Researcher: How does a nanobody grip a surface where aromatic and aliphatic side chains lie among charged ones? The target is a DUF35 domain-containing protein from Micromonosporaceae.

Target: MDAGRVWRLYHRGELVGEIDEQSHDFPWTYGRFRPLPGFEPLRPLFVARSAALDADDDETMIRIGDEIRAAVTMTHPDGRPVAEFLLSIEDDEAGFRWHDEPFEDG

Starting nanobody: QVQLQESGGGLVQPGGSLRLSCAASGFTLGAYQISWVRQAPGEGREWVSDILIYVNSIFYADSVKGRFTIARDNVKNTLYLLMDSLKSDDTAVYYCARTKSALFPRNREELMHWGQGTQVTVSS

The predicted pose of the binder on its target:
């Protein structure tokens, strides 16, 4: 029986949000984002990164993206850590793509 | 001002190889999702591969996995699609495309900046 798939976000070990998986357009997964109170300090980073991307401000977009990846960890619905991911959150919508192994620079 | 120019297509026999190029001008490749998309005669567009260069996040469609590889040349601001073990089903016009402005488009039909395409024909 497949209950809904829920991905979880953490900041400094605290659960700060959950993503209810709704659809997939490979390689992107999309879902409804449900924040917890610990997410509020992070929200401005997501807003600012989206604004930088829309303004073609590559340097700011990349810098904030790196801040998000340093601040947030994600787990699969089954609790395994996600090795690498790119995550955007706008209001109650999340989109992400993920890899089971670290990126190779190579 | 944003432009993408594909090249490198041609006629090859089954099992052959080609390298397609996607030369970008008016923007830096590294900040955007760039997709390879192909269209066979009388068919809809089929997503082949994409890359987010600044983190080297690369994905391929199952139909090309293990046979196609994305590579890049930062000096030339150019993305490549290295195609090996080509099959007749790979015959198509190949395009590279960039998202309009957002990091993650909600579907591939919202790709906005397309090149002119390059024809790949795999025939004996």
């Amino acid at each position: 029986m497949d209950a809904g798939r829920v991905w979880r976000l953490y900041h400094r070990g605290e659960l700060v949000g959950e993503i209810d998986e709704q659809s997939h357009d490979f390689p992107w997964t999309y879902g409804r984002f449900r924040p917890l109170p610990g997410f509020e300090p992070l929200r401005p980073l997501f807003v600012a990164r989206s604004a930088a991307l829309d303004a073609d401000d590559d340097e700011t977009m990349i810098r904030i993206g790196d801040e998000i990846r340093a601040a947030v960890t994600m787990t699969h619905p089954d609790g395994r850590p996600v090795a690498e991911f790119l995550l955007s959150i706008e209001d109650d919508e999340a989109g992400f793509r993920w890899h089971d192994e670290p990126f190779e620079d190579g | 001002q944003v432009q993408l120019q594909e090249s490198g297509g041609g006629l090859v026999q089954p099992g052959g190889s080609l390298r397609l190029s996607c030369a970008a001008s008016g923007f830096t490749l590294g900040a955007y999702q760039i997709s390879w998309v192909r269209q066979a005669p009388g068919e809809g567009r089929e997503w082949v591969s994409d890359i987010l260069i600044y983190v080297n996040s690369i994905f391929y469609a199952d139909s090309v996995k293990g046979r196609f590889t994305i590579a890049r040349d930062n000096v030339k601001n150019t993305l490549y699609l290295l195609m090996d073990s080509l099959k007749s089903d790979d015959t198509a016009v190949y395009y590279c495309a960039r998202t309009k402005s957002a990091l993650f488009p909600r579907n591939r039909e919202e790709l906005m900046h397309w090149g002119q395409g390059t024809q790949v024909t795999v025939s004996s």

Modeller: It has to cover the greasy patches while satisfying any polar groups it buries. All structures and outcomes here are computed predictions, not assay results. Numbering is sequential along each chain, not by an antibody scheme.

Researcher: In the binder's CDR2, F59 rests against target F26, P27, R97 and H99. How would F59->E change engagement?

Modeller: It weakens predicted engagement, so the start remains the running best. No reliable pose emerges, but a carboxylate is probably a poor substitute for a ring on this largely aromatic patch.

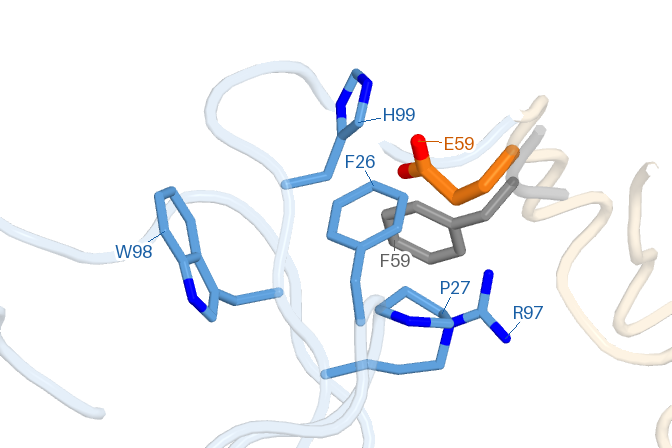
Binder F59->E, with the old side chain gray, the new one orange, and target F26, P27, R97 and H99 blue. Throughout, dashed lines are the polar contacts of just the one model drawn; the text goes by what most predictions agree on, which may be fewer bonds.

Researcher: Binder D50 touches target P27 and forms a salt bridge with R97. Does D50->I make a better or a worse binder?

Modeller: A worse one, by prediction. Its placement is uncertain, so I can only infer that the target arginine misses its charged partner.

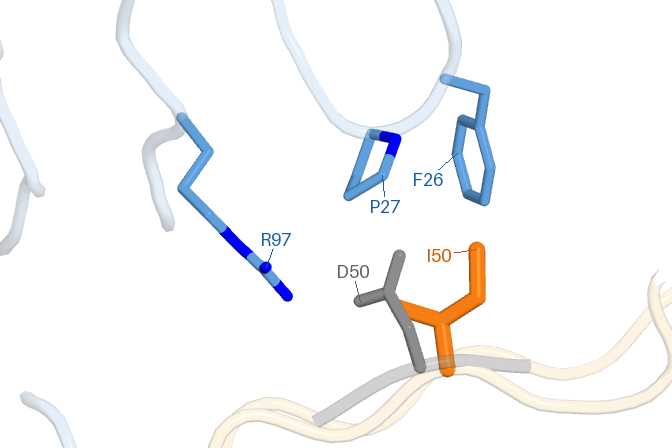
Binder D50->I beside target F26, P27 and R97.

Researcher: Binder S57 hydrogen-bonds to target R97 and H99, adds a backbone bond to R97, and touches F103. Does S57->T favour binding or disfavour it?

Modeller: It strongly disfavours predicted binding, and no dependable pose results. Threonine keeps the hydroxyl, which suggests that its extra methyl group does not fit.

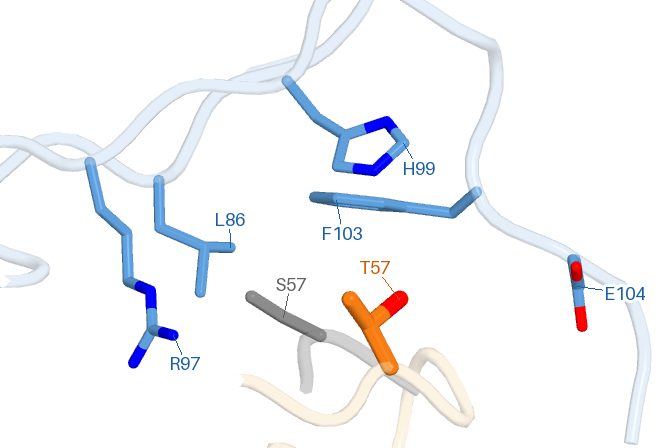
Binder S57->T among target L86, R97, H99 and F103.

Researcher: In CDR3, binder R108 pairs with target D25 and hydrogen-bonds to the F26 backbone. How would R108->A change engagement?

Modeller: Predicted engagement is about unchanged, and the running best keeps arginine. Alanine makes no lasting contact, so those bonds seem to add little here, perhaps because water competes for them.

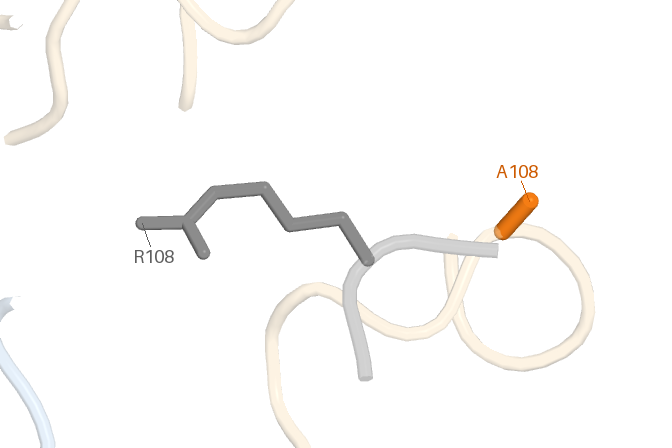
Binder R108->A, with the old binder laid onto the new pose and no target residue near enough to draw.

Researcher: Binder A102 only grazes target L53. Is the A102->Y mutant better or worse?

Modeller: A better binder, as predicted, and the new running best. Tyrosine lies against L53. Binder K100 gains a hydrogen bond to the L53 backbone and a salt bridge with target D56, and binder P105 meets target Y30, although R108 loses its bond to target F26. The larger side chain may help seat the whole loop.

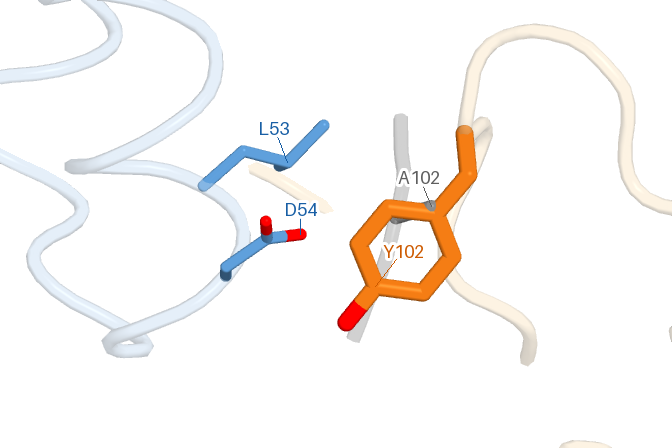
Binder A102->Y beside target L53 and D54.

Researcher: With Y102 in place, binder S57 still bonds to target R97 and H99 and lies against H99 and F103. Does S57->W favour binding?

Modeller: It heavily disfavours predicted binding, leaving no trustworthy pose. Taken with threonine, this suggests a tight space suited to a small hydrogen-bonding residue.

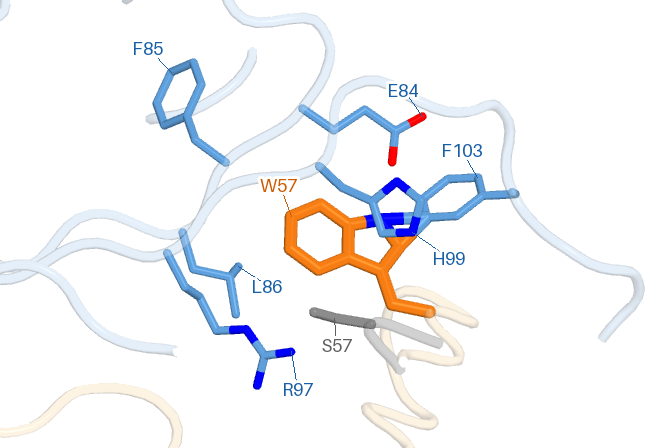
Binder S57->W among target L86, R97, H99 and F103.

Researcher: How would D50->Q change engagement, given that binder aspartate's contact with target P27 and salt bridge to R97?

Modeller: It weakens modelled engagement. Glutamine still touches P27 and hydrogen-bonds to R97, and binder Q33 gains a bond to R97 too. Neutral hydrogen bonds apparently do not replace aspartate's charge pairing.

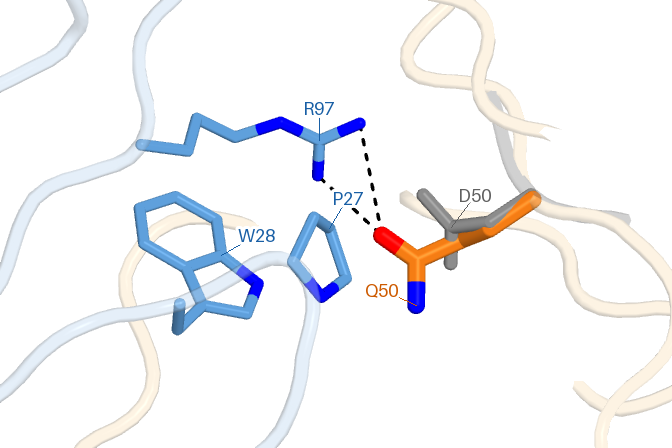
Binder D50->Q beside target P27, W28 and R97.

Researcher: Binder N56, in CDR2, just brushes target E104. Does N56->R make a better or a worse binder?

Modeller: A worse one in the predictions. Despite the opposite charges, arginine also only skims E104, while binder Y32 gains a hydrogen bond to target D58. These contacts do not explain the decline.

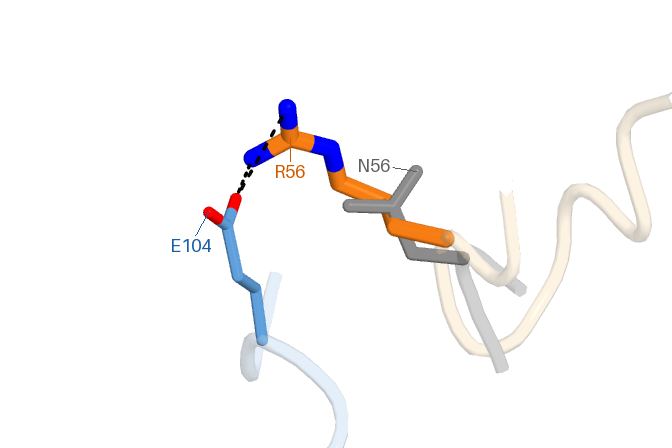
Binder N56->R near target E104.

Researcher: Binder S101, in CDR3, sits against target W28. Does S101->P favour binding or disfavour it?

Modeller: It greatly favours predicted binding and joins Y102 in the running best. Proline contacts the target's helical L53 and M61, and binder R108 gains a hydrogen bond to the target D25 backbone. The ring plausibly suits this nonpolar patch while stiffening the loop.

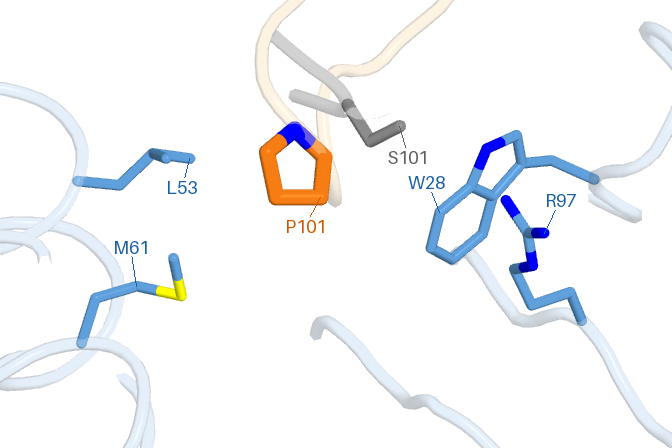
Binder S101->P among target W28, L53, M61 and R97.

Researcher: On that background, how would D50->E change engagement? The binder's aspartate still meets target P27 and pairs with R97.

Modeller: It sharply weakens predicted engagement. Glutamate keeps both contacts, and binder R106 gains a salt bridge with target E90. But binder S57 loses its backbone bond to R97, Y102 leaves target M61, and R108 loses the target D25 backbone. The extra methylene probably displaces the interface, so length appears to matter as well as charge.

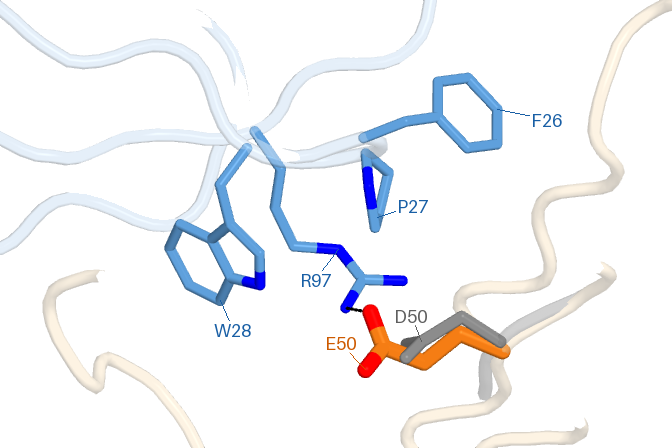
Binder D50->E beside target F26, P27, W28 and R97.

Researcher: In CDR1, binder Q33 hydrogen-bonds to target W28. Is the Q33->E mutant better or worse?

Modeller: A better predicted binder, so the running best now carries E33, P101 and Y102. Glutamate keeps the hydrogen bond, lies against W28 and forms a salt bridge with target R97. Binder R108 also settles against W28. The likely benefit is a complementary charge with almost no change in shape.

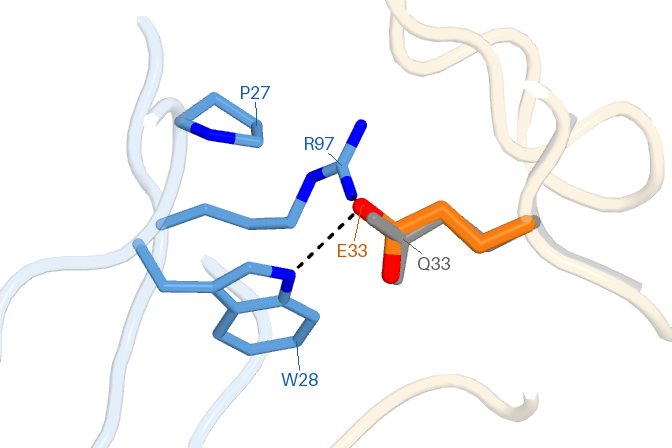
Binder Q33->E beside target P27, W28 and R97.

Researcher: Binder P101 rests on target L53 and M61. Does P101->D favour binding or disfavour it?

Modeller: It strongly disfavours computed binding. Aspartate touches target W28 and pairs with R49, while binder Y54 and R108 gain contact with target M61 and D25, respectively. However, binder Y102 loses target R49, M61 and L86. A salt bridge seems poor compensation for losing proline and disturbing its neighbour.

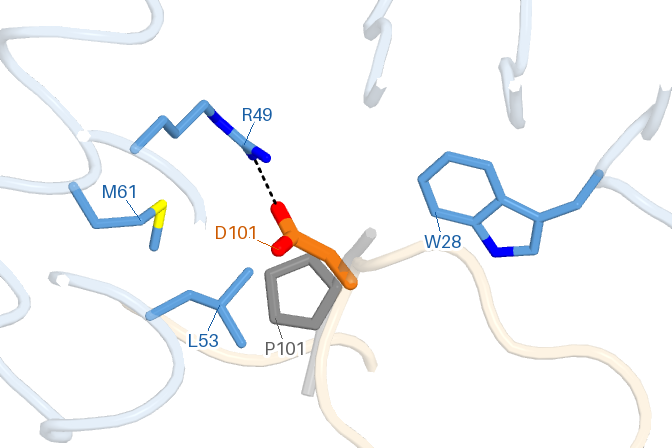
Binder P101->D among target W28, R49, L53 and M61.

Researcher: Further along CDR3, binder P105 leans on target Y30. How would P105->W change engagement?

Modeller: Predicted engagement is much weaker. Tryptophan keeps Y30 and reaches target E93 and A94, but binder L103 loses its backbone bond to Y30, F104 loses E93, and R108 loses the target D25 backbone. Added bulk, or the loss of proline's constraint, may distort the loop.

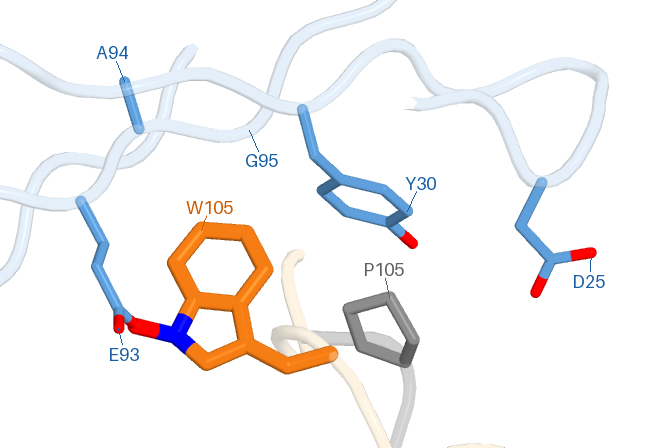
Binder P105->W among target D25, Y30, E93 and A94.

Researcher: Binder Y54, in CDR2, covers I62 on a target helix. Does Y54->R make a better or a worse binder?

Modeller: A far worse one, as modelled. Arginine keeps I62 and pairs with target D66, and binder R106 pairs with target E90. Yet binder K100 loses its bond to target L53, P101 parts from L53, and Y102 from target M61. The new salt bridges may come at the expense of CDR3's fit.

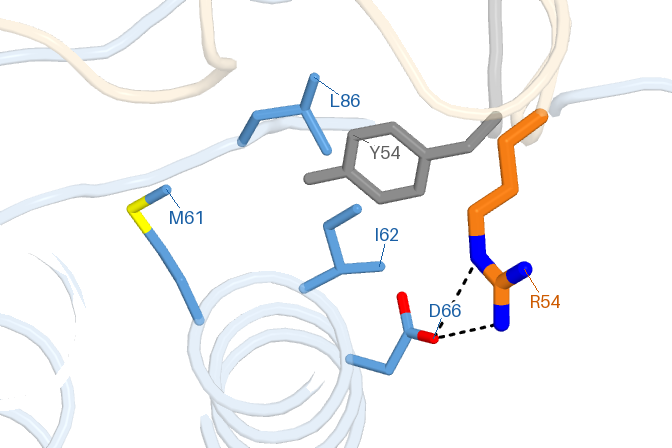
Binder Y54->R among target M61, I62, D66 and L86.

Researcher: In the running best, binder Y102 now nestles among target W28, R49, M61, L86, L87 and S88. Does Y102->L favour binding?

Modeller: It disfavours predicted binding. Leucine keeps much of that pocket and adds target G95, but misses M61 and L86. Binder N56 gains contact with target E104, while R108 loses the target D25 backbone. Tyrosine probably fills the space better than leucine or alanine.

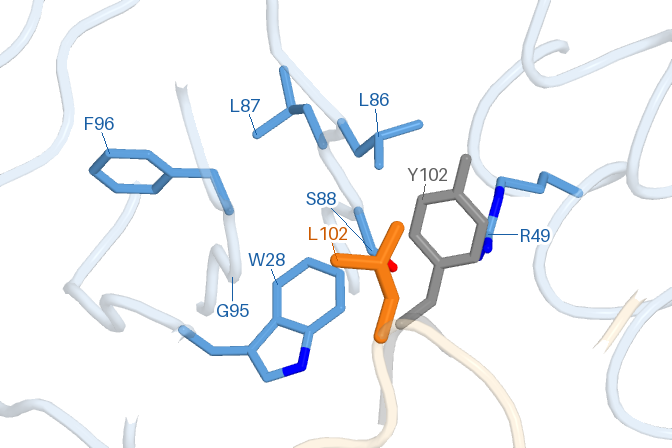
Binder Y102->L among target W28, R49, L86, L87, S88 and G95.

Researcher: Binder V55, in CDR2, touches target L86 and F103. How would V55->L change engagement?

Modeller: Predicted engagement stays comparable, so valine remains. Leucine keeps both contacts and reaches target R69, and binder Y102 gains a backbone bond to target S88. The site seems to accept either aliphatic residue, with no clear reward for the extra contacts.

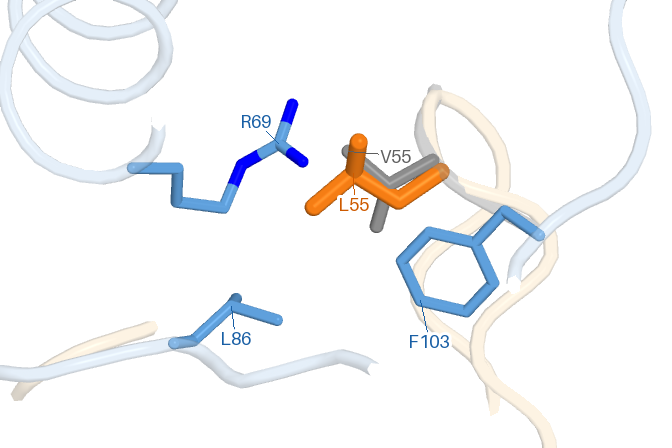
Binder V55->L beside target R69, L86 and F103.

Researcher: Which mutant ranks highest overall?

Modeller: Q33->E + S101->P + A102->Y, which is predicted to bind far better than the start and has a confidently modelled interface.

Its sequence: QVQLQESGGGLVQPGGSLRLSCAASGFTLGAYEISWVRQAPGEGREWVSDILIYVNSIFYADSVKGRFTIARDNVKNTLYLLMDSLKSDDTAVYYCARTKPYLFPRNREELMHWGQGTQVTVSS

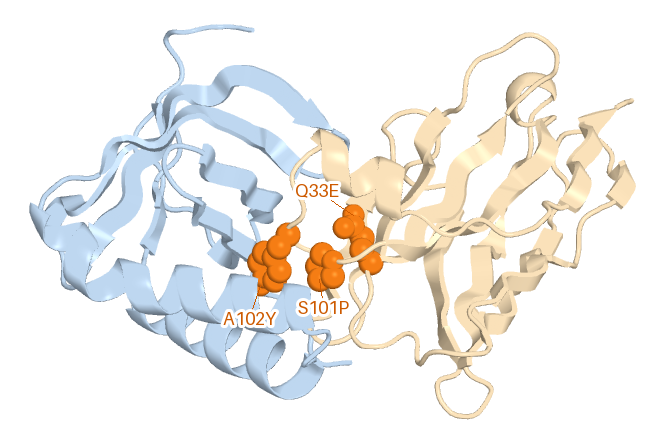
The whole final complex, with the target pale blue, the binder pale orange, and binder E33, P101 and Y102 as orange spheres.

Researcher: What does this target want from a binder?

Modeller: The predictions favour acids of particular lengths around target R97: aspartate at binder position 50 and glutamate at 33. Nearby, they favour a small serine at 57, bonding to target R97 and H99, and an aromatic ring at 59 over target F26 and P27. Tyrosine at binder 54 covers target I62, while binder 55 accepts valine or leucine.

In CDR3, they favour proline at 101 against target L53 and M61, tyrosine at 102 between helix and strands, and proline at 105 against target Y30. Binder R108 seems dispensable, at least in the starting design.

They argue against enlarging binder 57 or 105, neutralising or lengthening 50, placing arginine at 56, and trading the rings at 54, 59 or 101 for charges. A new salt bridge appears to help when the surrounding packing and backbone hydrogen bonds survive.